# Side-chain replacements in a nanobody against a folate-pathway kinase

The target is 2-amino-4-hydroxy-6-hydroxymethyldihydropteridine diphosphokinase, an enzyme of folate biosynthesis, from an unclassified Pseudoclavibacter. The binding site is a pocket lined with nonpolar and charged residues and bordered by loops.

Target sequence: MNENSQPSASRAAVIALGSNLGDTGATLQAAVRDLGATAGITVERMSRIHETVAVSLDGPDPSRPRFANAVALISTTLEPLPLLHALQAIEQRHHRRRDVRWGDRTLDLDIVDIPGVRLQTAELTVPHVRAAERDFVLAPWAEIDPTATLSGTPIVELLARVRSEGQES

Starting nanobody: EVQLVESGGGVVQPGGSLRLSCAASGSLFSYSDMAWYRQAPGKQRELVALIYRSGGTDSADSVKGRFTISRVNAKDTVYLQMNSLRPEDTALYYCYMLERFLNIEPEYWGQGTLVTVSS

The two are predicted to dock like this:
């Protein structure tokens, strides 16, 4: 008798990637390869790499190096917190050893959403609290999954809202 | 509004210990890197220790082995344990937070807590 040998359940997850230091495109491509090399993670799709203007507390700052952003759709057998830890391990592999000025980072990986999951803990909030507010997340996500929703709202609608509000404020 | 409130500063003899705390409010603490900086009178502000959102740490050579940074995300708090204090550690110590979500990296500073190491 088969030991009910169905594999561990996979679930979809949406991962945002960002980099603003060094060869950002190469960094994002390497990060996606690292995701796919991680046990329990399969990369299903990656958006094109989008360049965006850096944003400070005072608004867009075009004098700063531009960000490279992308979204990856993954399938994972990892629970949410183990998934977060796997992403953090990849981030750490891409940190450069630098002088004491630690603003120099090469890679951020964030869980944007895990459909069907709602978490709010001290370590992790799913969906990510800022995802609905950021075109540099929503645009690459909509590119590869235009019918996706975030908490029941179509992401293309969220993207249009963010672009309209950001320009007027 | 993000606020950072330091505490734990004071006057201590050389060789003594202090523990600084920084409580964050209005923040996405678990998504943030935290650090302690210090500034002695007439000197430039300098990084003392940092802790990444992932838990990795680093510290200035001048305090390595004596100071330890830590965080408790459930309390939105970062700590600096300072042992074997020396007169040159006298400074105003600032809590620093860098919120990390891709393109937006807002920086926040506390108002500082004074540490004085003297006989």
């Amino acid at each position: 008798m088969n030991e009910n040998s169905q594999p561990s359940a996979s679930r979809a997850a949406v991962i945002a990637l960002g980099s603003n230091l060094g060869d950002t495109g190469a960094t994002l491509q390497a990060a996606v390869r690292d995701l796919g090399a991680t046990a329990g993670i399969t990369v299903e799709r990656m958006s094109r790499i989008h360049e965006t203007v850096a944003v400070s507390l005072d608004g867009p700052d075009p004098s700063r190096p531009r960000f490279a952003n992308a979204v990856a759709l993954i399938s994972t057998t990892l629970e949410p917190l183990p998934l977060l830890h796997a992403l953090q391990a990849i981030e750490q592999r891409h940190h450069r050893r630098r002088d004491v000025r630690w603003g120099d980072r090469t890679l951020d990986l964030d869980i944007v959403d895990i459909p069907g999951v709602r978490l709010q803990t001290a370590e992790l909030t799913v969906p990510h609290v800022r995802a609905a507010e950021r075109d540099f997340v929503l645009a690459p996500w909509a590119e590869i999954d235009p019918t996706a929703t975030l908490s029941g709202t179509p992401i293309v609608e969220l993207l249009a809202r963010v672009r309209s509000e950001g320009q007027e404020s | 509004e993000v606020q950072l409130v330091e505490s734990g500063g004071g006057v201590v003899q050389p060789g003594g210990s202090l523990r600084l705390s920084c409580a964050a409010s209005g923040s996405l603490f678990s998504y943030s890197d935290m650090a302690w900086y210090r500034q002695a009178p007439g000197k430039q502000r300098e990084l003392v220790a940092l802790i990444y959102r992932s838990g990795g740490t680093d510290s200035a050579d001048s305090v390595k082995g004596r100071f330890t940074i830590s965080r408790v995300n459930a309390k939105d708090t970062v700590y600096l344990q300072m042992n074997s204090l020396r007169p040159e550690d006298t400074a105003l110590y600032y809590c620093y937070m860098l919120e990390r979500f891709l393109n937006i990296e807002p920086e926040y500073w506390g108002q500082g807590t004074l540490v004085t190491v003297s006989s």

All structures and binding effects here are computed predictions, not experimental findings. Numbering is sequential along each chain rather than following an antibody scheme.

Initially, the nanobody's CDR3 loop reaches into the pocket, CDR1 lies against target residues 122–130, and CDR2 meets the helix carrying target Gln88 and Glu91. Each trial modifies the working design, the best so far, and is compared with it.

## Trial 1: Ser30Ile/Arg100Val/Phe101Asp

With Ser30Ile/Arg100Val/Phe101Asp, predicted binding goes down. Binder Ile30 gives up serine's hydrogen bonds to the target backbone, and Val100 loses the salt bridge to target Asp108. Binder Asp101 pairs with target Arg130 and Arg134 but abandons His128 and Val137. The new charge pairs apparently cannot repay these losses, and the starting design stays.

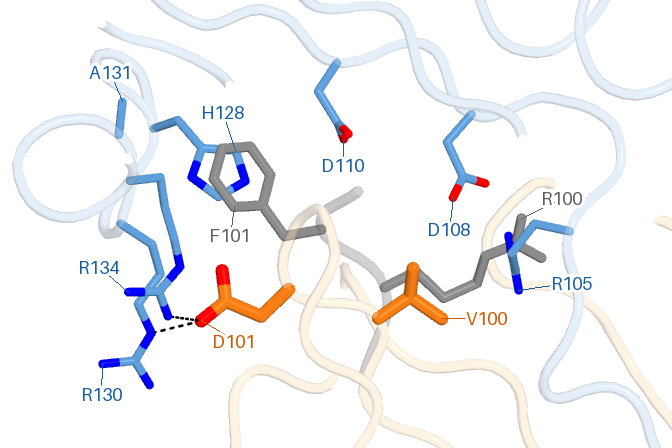
Phe101Asp and Arg100Val near target Arg105, Asp108, Arg130 and Arg134, with old side chains gray, new ones orange and target residues blue. These views use one predicted model apiece and draw its polar contacts as dashes; the discussion ignores those that don't recur across predictions.

## Trial 2: Pro106Leu

Predicted affinity after Pro106Leu is improved. The CDR3 proline touches only target Leu57, whereas leucine also reaches Ser56. Longer nonpolar reach or a freer backbone may explain the gain, which comes although binder Asn103 loses hydrogen bonds to target Thr52 and Asn69. Leu106 enters the working design.

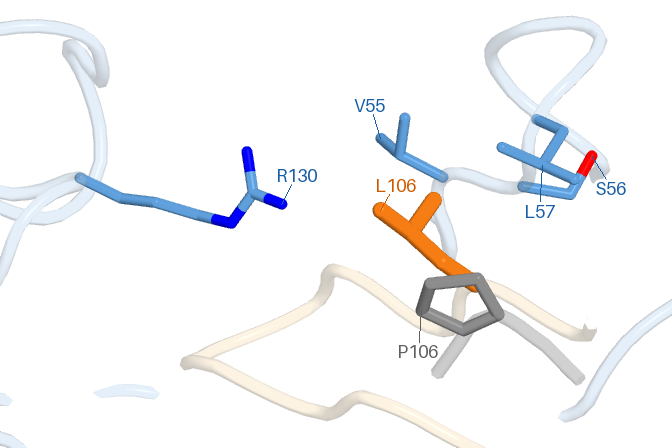
Pro106Leu beside target Val55, Ser56 and Leu57.

## Trial 3: Ile104Val/Leu106Ile/Glu107Asn

The Ile104Val/Leu106Ile/Glu107Asn variant is predicted to be a worse binder. Binder Val104 trades target Arg134 for Val55, while Ile106 keeps leucine's partners. Neutral Asn107 loses the binder's salt bridge to target Arg64, a plausible cost, though it is not tested alone. The working design stands.

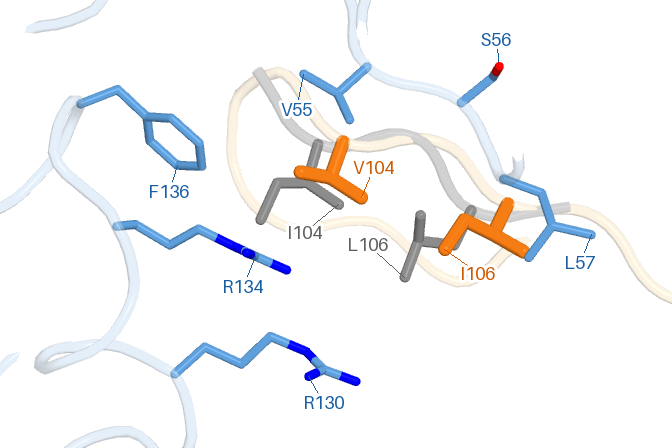
Ile104Val and Leu106Ile near target Val55, Ser56, Leu57 and Phe136.

## Trial 4: Leu98Asn/Arg100Lys/Leu102Phe

The computed effect of Leu98Asn/Arg100Lys/Leu102Phe on binding is favorable. Binder position 98 has no stable contact before or after. Lys100 loses arginine's salt bridge to target Asp108, but hydrogen-bonds to the backbone of target Arg105 and avoids crowding its positive charge. Binder Phe102 keeps nonpolar contact with target Ala16 and Val137, and its backbone bonds to Asn69. All three replacements are kept, sharing the credit.

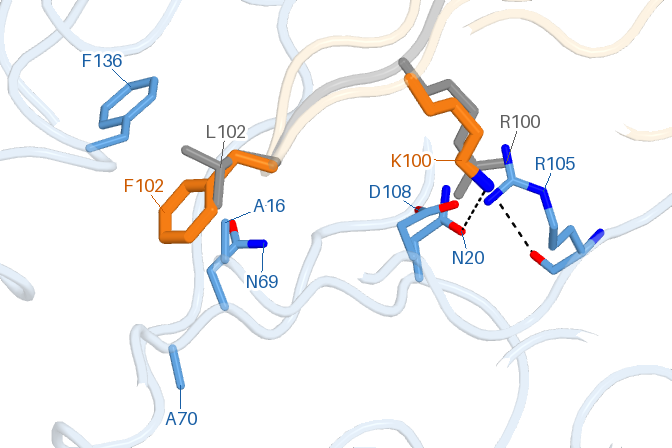
Leu102Phe and Arg100Lys among target Ala16, Asn20, Asn69, Arg105 and Asp108.

## Trial 5: Phe101Leu/Phe102Gly/Asn103Phe

The predicted binding outcome for Phe101Leu/Phe102Gly/Asn103Phe is a large loss. Binder Leu101 touches more of the pocket than phenylalanine does, but Gly102 has no side chain to lay against target Ala16 and Val137. Binder Phe103 loses hydrogen bonds to the backbone of target Val53 and Val55. Moving the loop's bulk seems to spoil its fit, and the set is dropped.

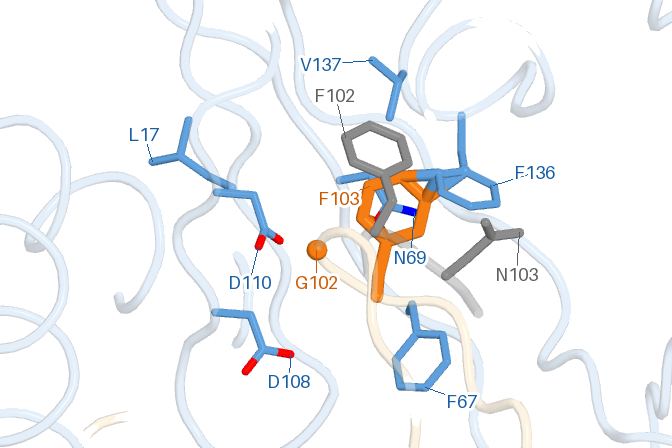
Asn103Phe and Phe102Gly near target Phe67, Asp110, Phe136 and Val137.

## Trial 6: Asp58Glu

With Asp58Glu, predicted binding stays about the same. Either acid at this CDR2 position rests against target Trp102, so the extra methylene appears to offer little. The working design retains aspartate.

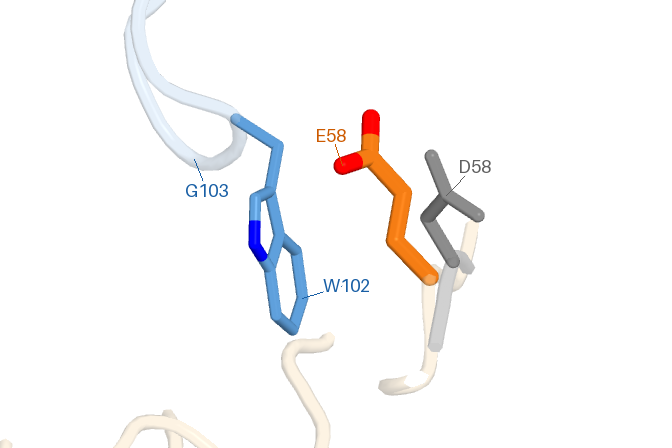
Asp58Glu beside target Trp102 and Gly103.

## Trial 7: Ser30Gly/Glu99Arg/Tyr108Gly

Predicted affinity after Ser30Gly/Glu99Arg/Tyr108Gly is greatly reduced. The glycines remove binder contacts with target Glu123 and Leu57. Binder Glu99 only grazes target Arg130, and its arginine successor finds no partner. The nanobody shifts, perhaps because it loses support at both sites, and the replacements are discarded.

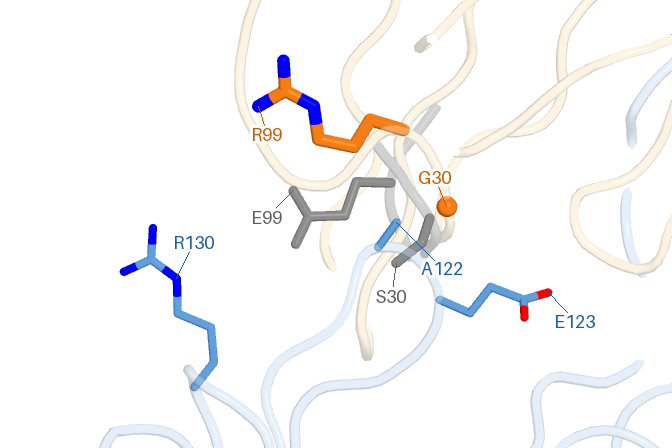
Ser30Gly and Glu99Arg near target Ala122, Glu123 and Arg130.

## Trial 8: Phe101Arg

The Phe101Arg variant is predicted to be a much worse binder. The binder's ring lies against target His128 and Arg130. Arginine instead forms salt bridges with target Glu91, Asp108 and Asp110, close to the like charge of Arg105, and the nanobody repositions. Those ion pairs probably fail to cover the lost packing and the cost of taking a charge out of water. Phe101 stays.

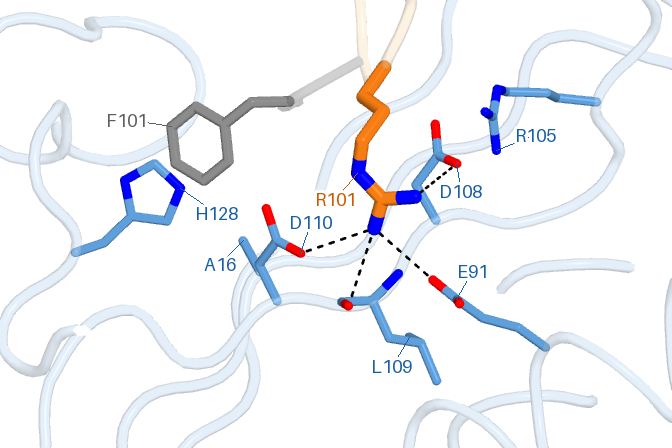
Phe101Arg among target Glu91, Arg105, Asp108, Asp110 and His128.

## Trial 9: Gly56Val/Asn103Gly/Ile104Ser

The modelled effect of Gly56Val/Asn103Gly/Ile104Ser on binding is favorable. In CDR2, Val56 rests on target Gln92, which glycine scarcely reaches. Binder Gly103 sheds asparagine's side-chain contacts but keeps the backbone hydrogen bond to target Val55, and Ser104 touches Val55 where isoleucine meets Arg134. Smaller residues may let CDR3 settle, since binder Phe102 now also contacts target Asp110. The three are carried forward together.

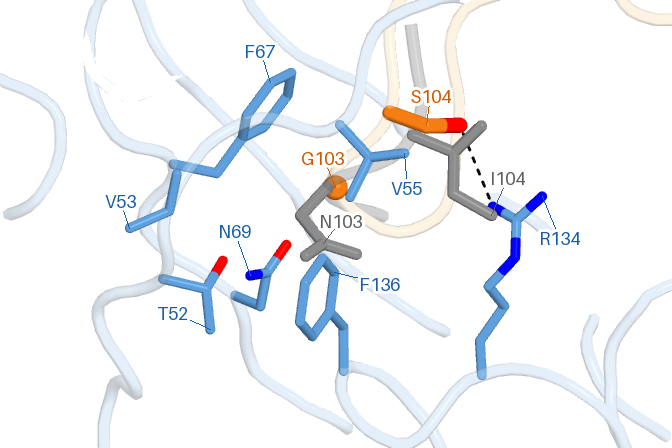
Asn103Gly and Ile104Ser near target Val55, Phe67, Arg134 and Phe136.

## Trial 10: Ser54Lys/Lys100Arg/Leu106Phe

The computed binding outcome for Ser54Lys/Lys100Arg/Leu106Phe is a large loss. Binder Lys54 loses serine's hydrogen bond to target Gln92. Arg100 regains the binder's salt bridge to target Asp108, but exchanges hydrogen bonds with target Arg105 for likely charge repulsion. Binder Phe106 adds contact with target Arg134. The lost hydrogen bonds may outweigh these additions, and none of the replacements is kept.

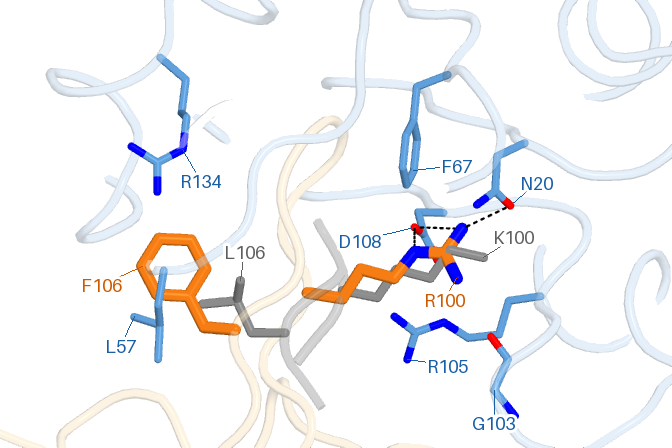
Lys100Arg and Leu106Phe near target Leu57, Arg105, Asp108 and Arg134.

## Trial 11: Ser30Lys/Tyr31Leu/Phe102Tyr

With Ser30Lys/Tyr31Leu/Phe102Tyr, predicted binding falls steeply. Binder Lys30 gains hydrogen bonds, while Leu31 loses tyrosine's bond to the backbone of target Thr125. Binder Tyr102 leaves target Val112, His128 and Arg130 and bonds to the backbone of Phe136. Its hydroxyl may force the ring into a poorer position, although the CDR1 changes could also be responsible. The working design is unchanged.

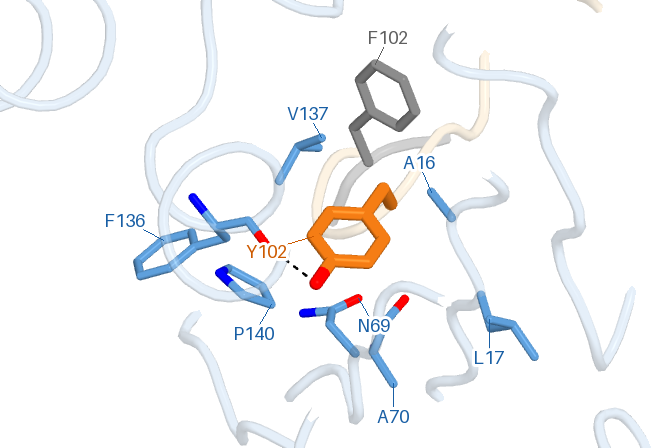
Phe102Tyr among target Ala16, Leu17, Asn69, Phe136 and Val137.

## Trial 12: Lys100Gly/Gly103Ser/Glu107Asp

Predicted affinity after Lys100Gly/Gly103Ser/Glu107Asp is sharply reduced. Binder Gly100 loses lysine's hydrogen bonds to target Asn20 and Arg105, and Ser103 loses the backbone bond to target Val55. Binder Asp107 keeps its charge but seems too short to reach target Arg64. With CDR3 loosened at three points, the set is rejected.

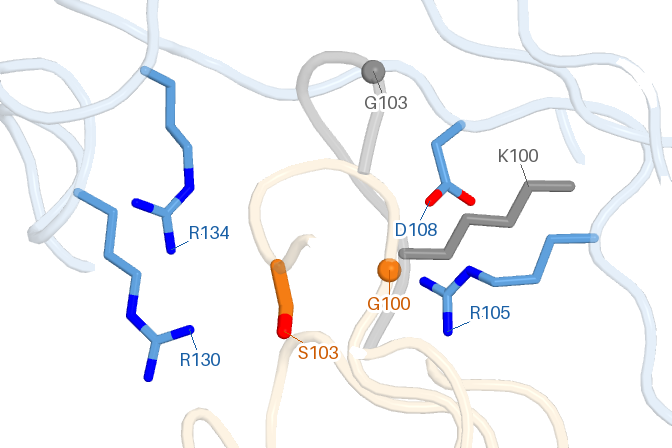
Gly103Ser and Lys100Gly near target Arg105, Asp108, Arg130 and Arg134, with the old binder laid onto the new pose.

## Trial 13: Ser54Ile/Ser59Tyr/Phe102Arg

The Ser54Ile/Ser59Tyr/Phe102Arg variant is expected to bind far more weakly. Binder Ile54 cannot hydrogen-bond to target Gln92 as serine does, and Tyr59 loses a faint contact with target Trp102. Binder Arg102 pairs with target Asp110 but puts a charge among Ala16, Leu17 and Val137, which is probably costly. The working design remains.

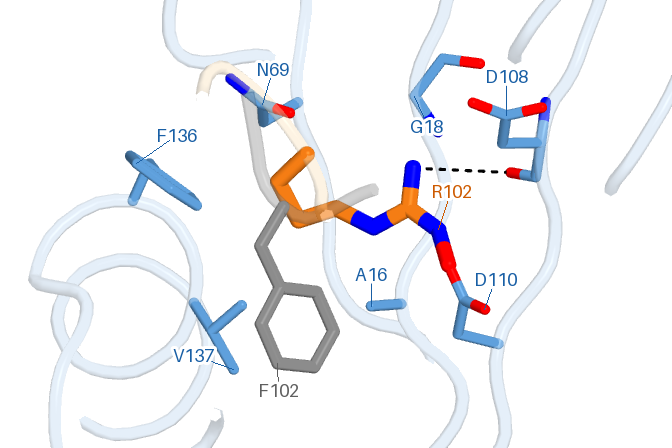
Phe102Arg among target Ala16, Asp108, Asp110, Phe136 and Val137.

## Trial 14: Gly103Trp

The predicted effect of Gly103Trp on binding is strongly unfavorable. Tryptophan packs extensively, reaching target Leu17, Phe67 and Phe136, but the backbone bond to Val55 disappears. Neighboring binder Lys100 also loses target Asn20 and Asp108. The large ring appears to gain its contacts by displacing the loop, so glycine stays.

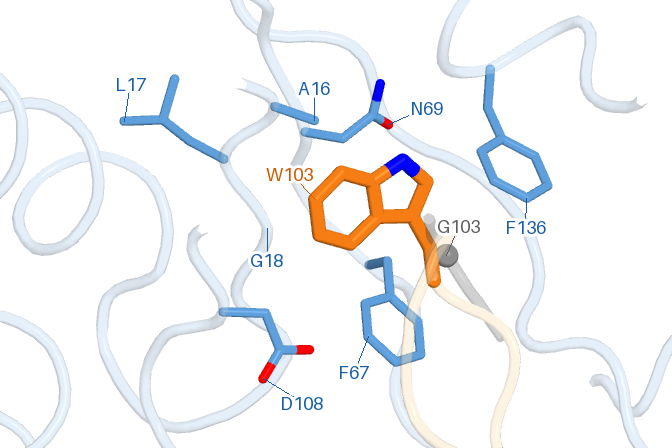
Gly103Trp among target Leu17, Phe67, Asn69, Asp108 and Phe136.

## Trial 15: Asp58Tyr/Phe102Gln/Glu105Gly

The modelled binding outcome for Asp58Tyr/Phe102Gln/Glu105Gly is a large loss. Binder Tyr58 leaves target Trp102, and Gly105 forfeits glutamate's links to target Asn20 and Arg64. Binder Gln102 hydrogen-bonds widely in the pocket but gives up the ring's contacts with target Val112 and His128. The nanobody shifts, suggesting that the new bonds are poor substitutes, and the set is dropped.

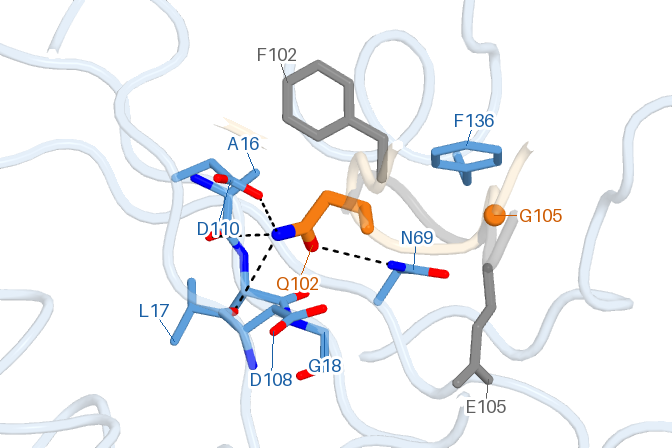
Phe102Gln and Glu105Gly, with target Ala16, Leu17, Asn69, Asp108 and Asp110.

## Trial 16: Asp33Ser/Tyr52Glu/Tyr108Met

With Asp33Ser/Tyr52Glu/Tyr108Met, predicted binding drops markedly. Binder Ser33 touches target Trp102 but loses aspartate's salt bridge to Arg105. Glu52 and Met108 find no stable partners, whereas the binder's tyrosines lie against target His95 and Leu57, respectively. These broad rings probably help secure the pocket's rim. The replacements are not kept.

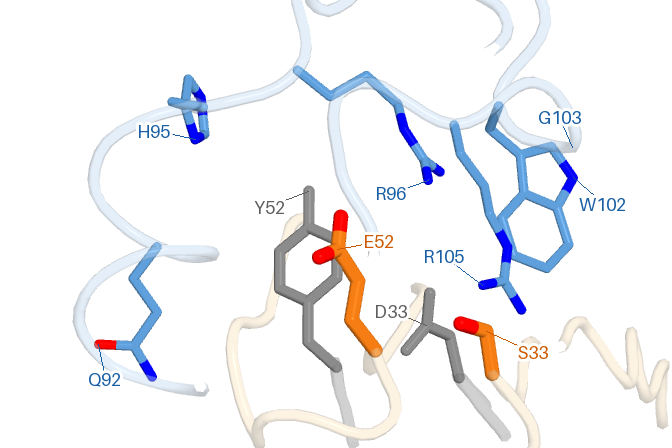
Tyr52Glu and Asp33Ser near target His95, Trp102, Gly103 and Arg105.

## The resulting design

The best design carries Gly56Val/Leu98Asn/Arg100Lys/Leu102Phe/Asn103Gly/Ile104Ser/Pro106Leu. It is predicted to bind far better than the starting nanobody, and its interface is modelled with confidence.

Final nanobody: EVQLVESGGGVVQPGGSLRLSCAASGSLFSYSDMAWYRQAPGKQRELVALIYRSGVTDSADSVKGRFTISRVNAKDTVYLQMNSLRPEDTALYYCYMNEKFFGSELEYWGQGTLVTVSS

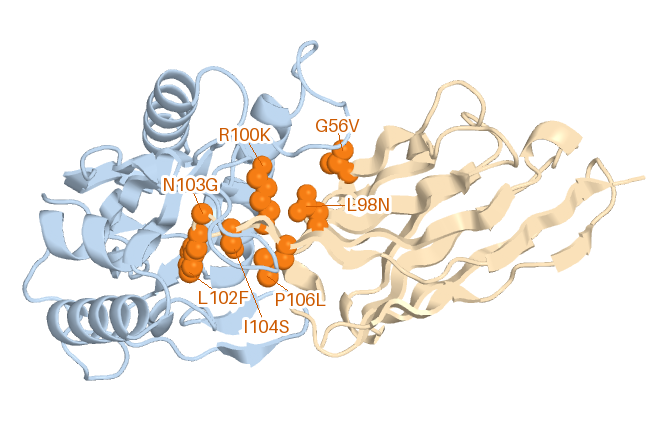
The final complex, with the target pale blue, the binder pale orange and side chains that differ from the start as orange spheres.

## What this target wants from a binder

The predictions favor a CDR3 with phenylalanines at 101 and 102, the first against target His128 and Arg130 and the second reaching Ala16, Val112 and Val137. They favor small residues next, with binder Gly103 bonding to the backbone of target Val55, followed by Ser104. Binder Lys100 supplies hydrogen bonds, Leu106 and Tyr108 cover target Leu57, and glutamates at 105 and 107 reach target Arg64.

Outside CDR3, the preferred design has Tyr31 bonding to target Thr125, Asp33 pairing with target Arg105, Tyr52 against target His95, and Ser54 and Val56 at target Gln92. Binder Arg53, never varied, pairs with target Glu91 and Asp110. Most of these preferences come from grouped replacements and are less certain than those from single ones.

The predictions argue against charge at binder 101, polar side chains at 102, bulk at 103, and removing the rim's tyrosines and salt bridges. In this pocket, added contacts seem to count for little when they disturb the loop's existing fit.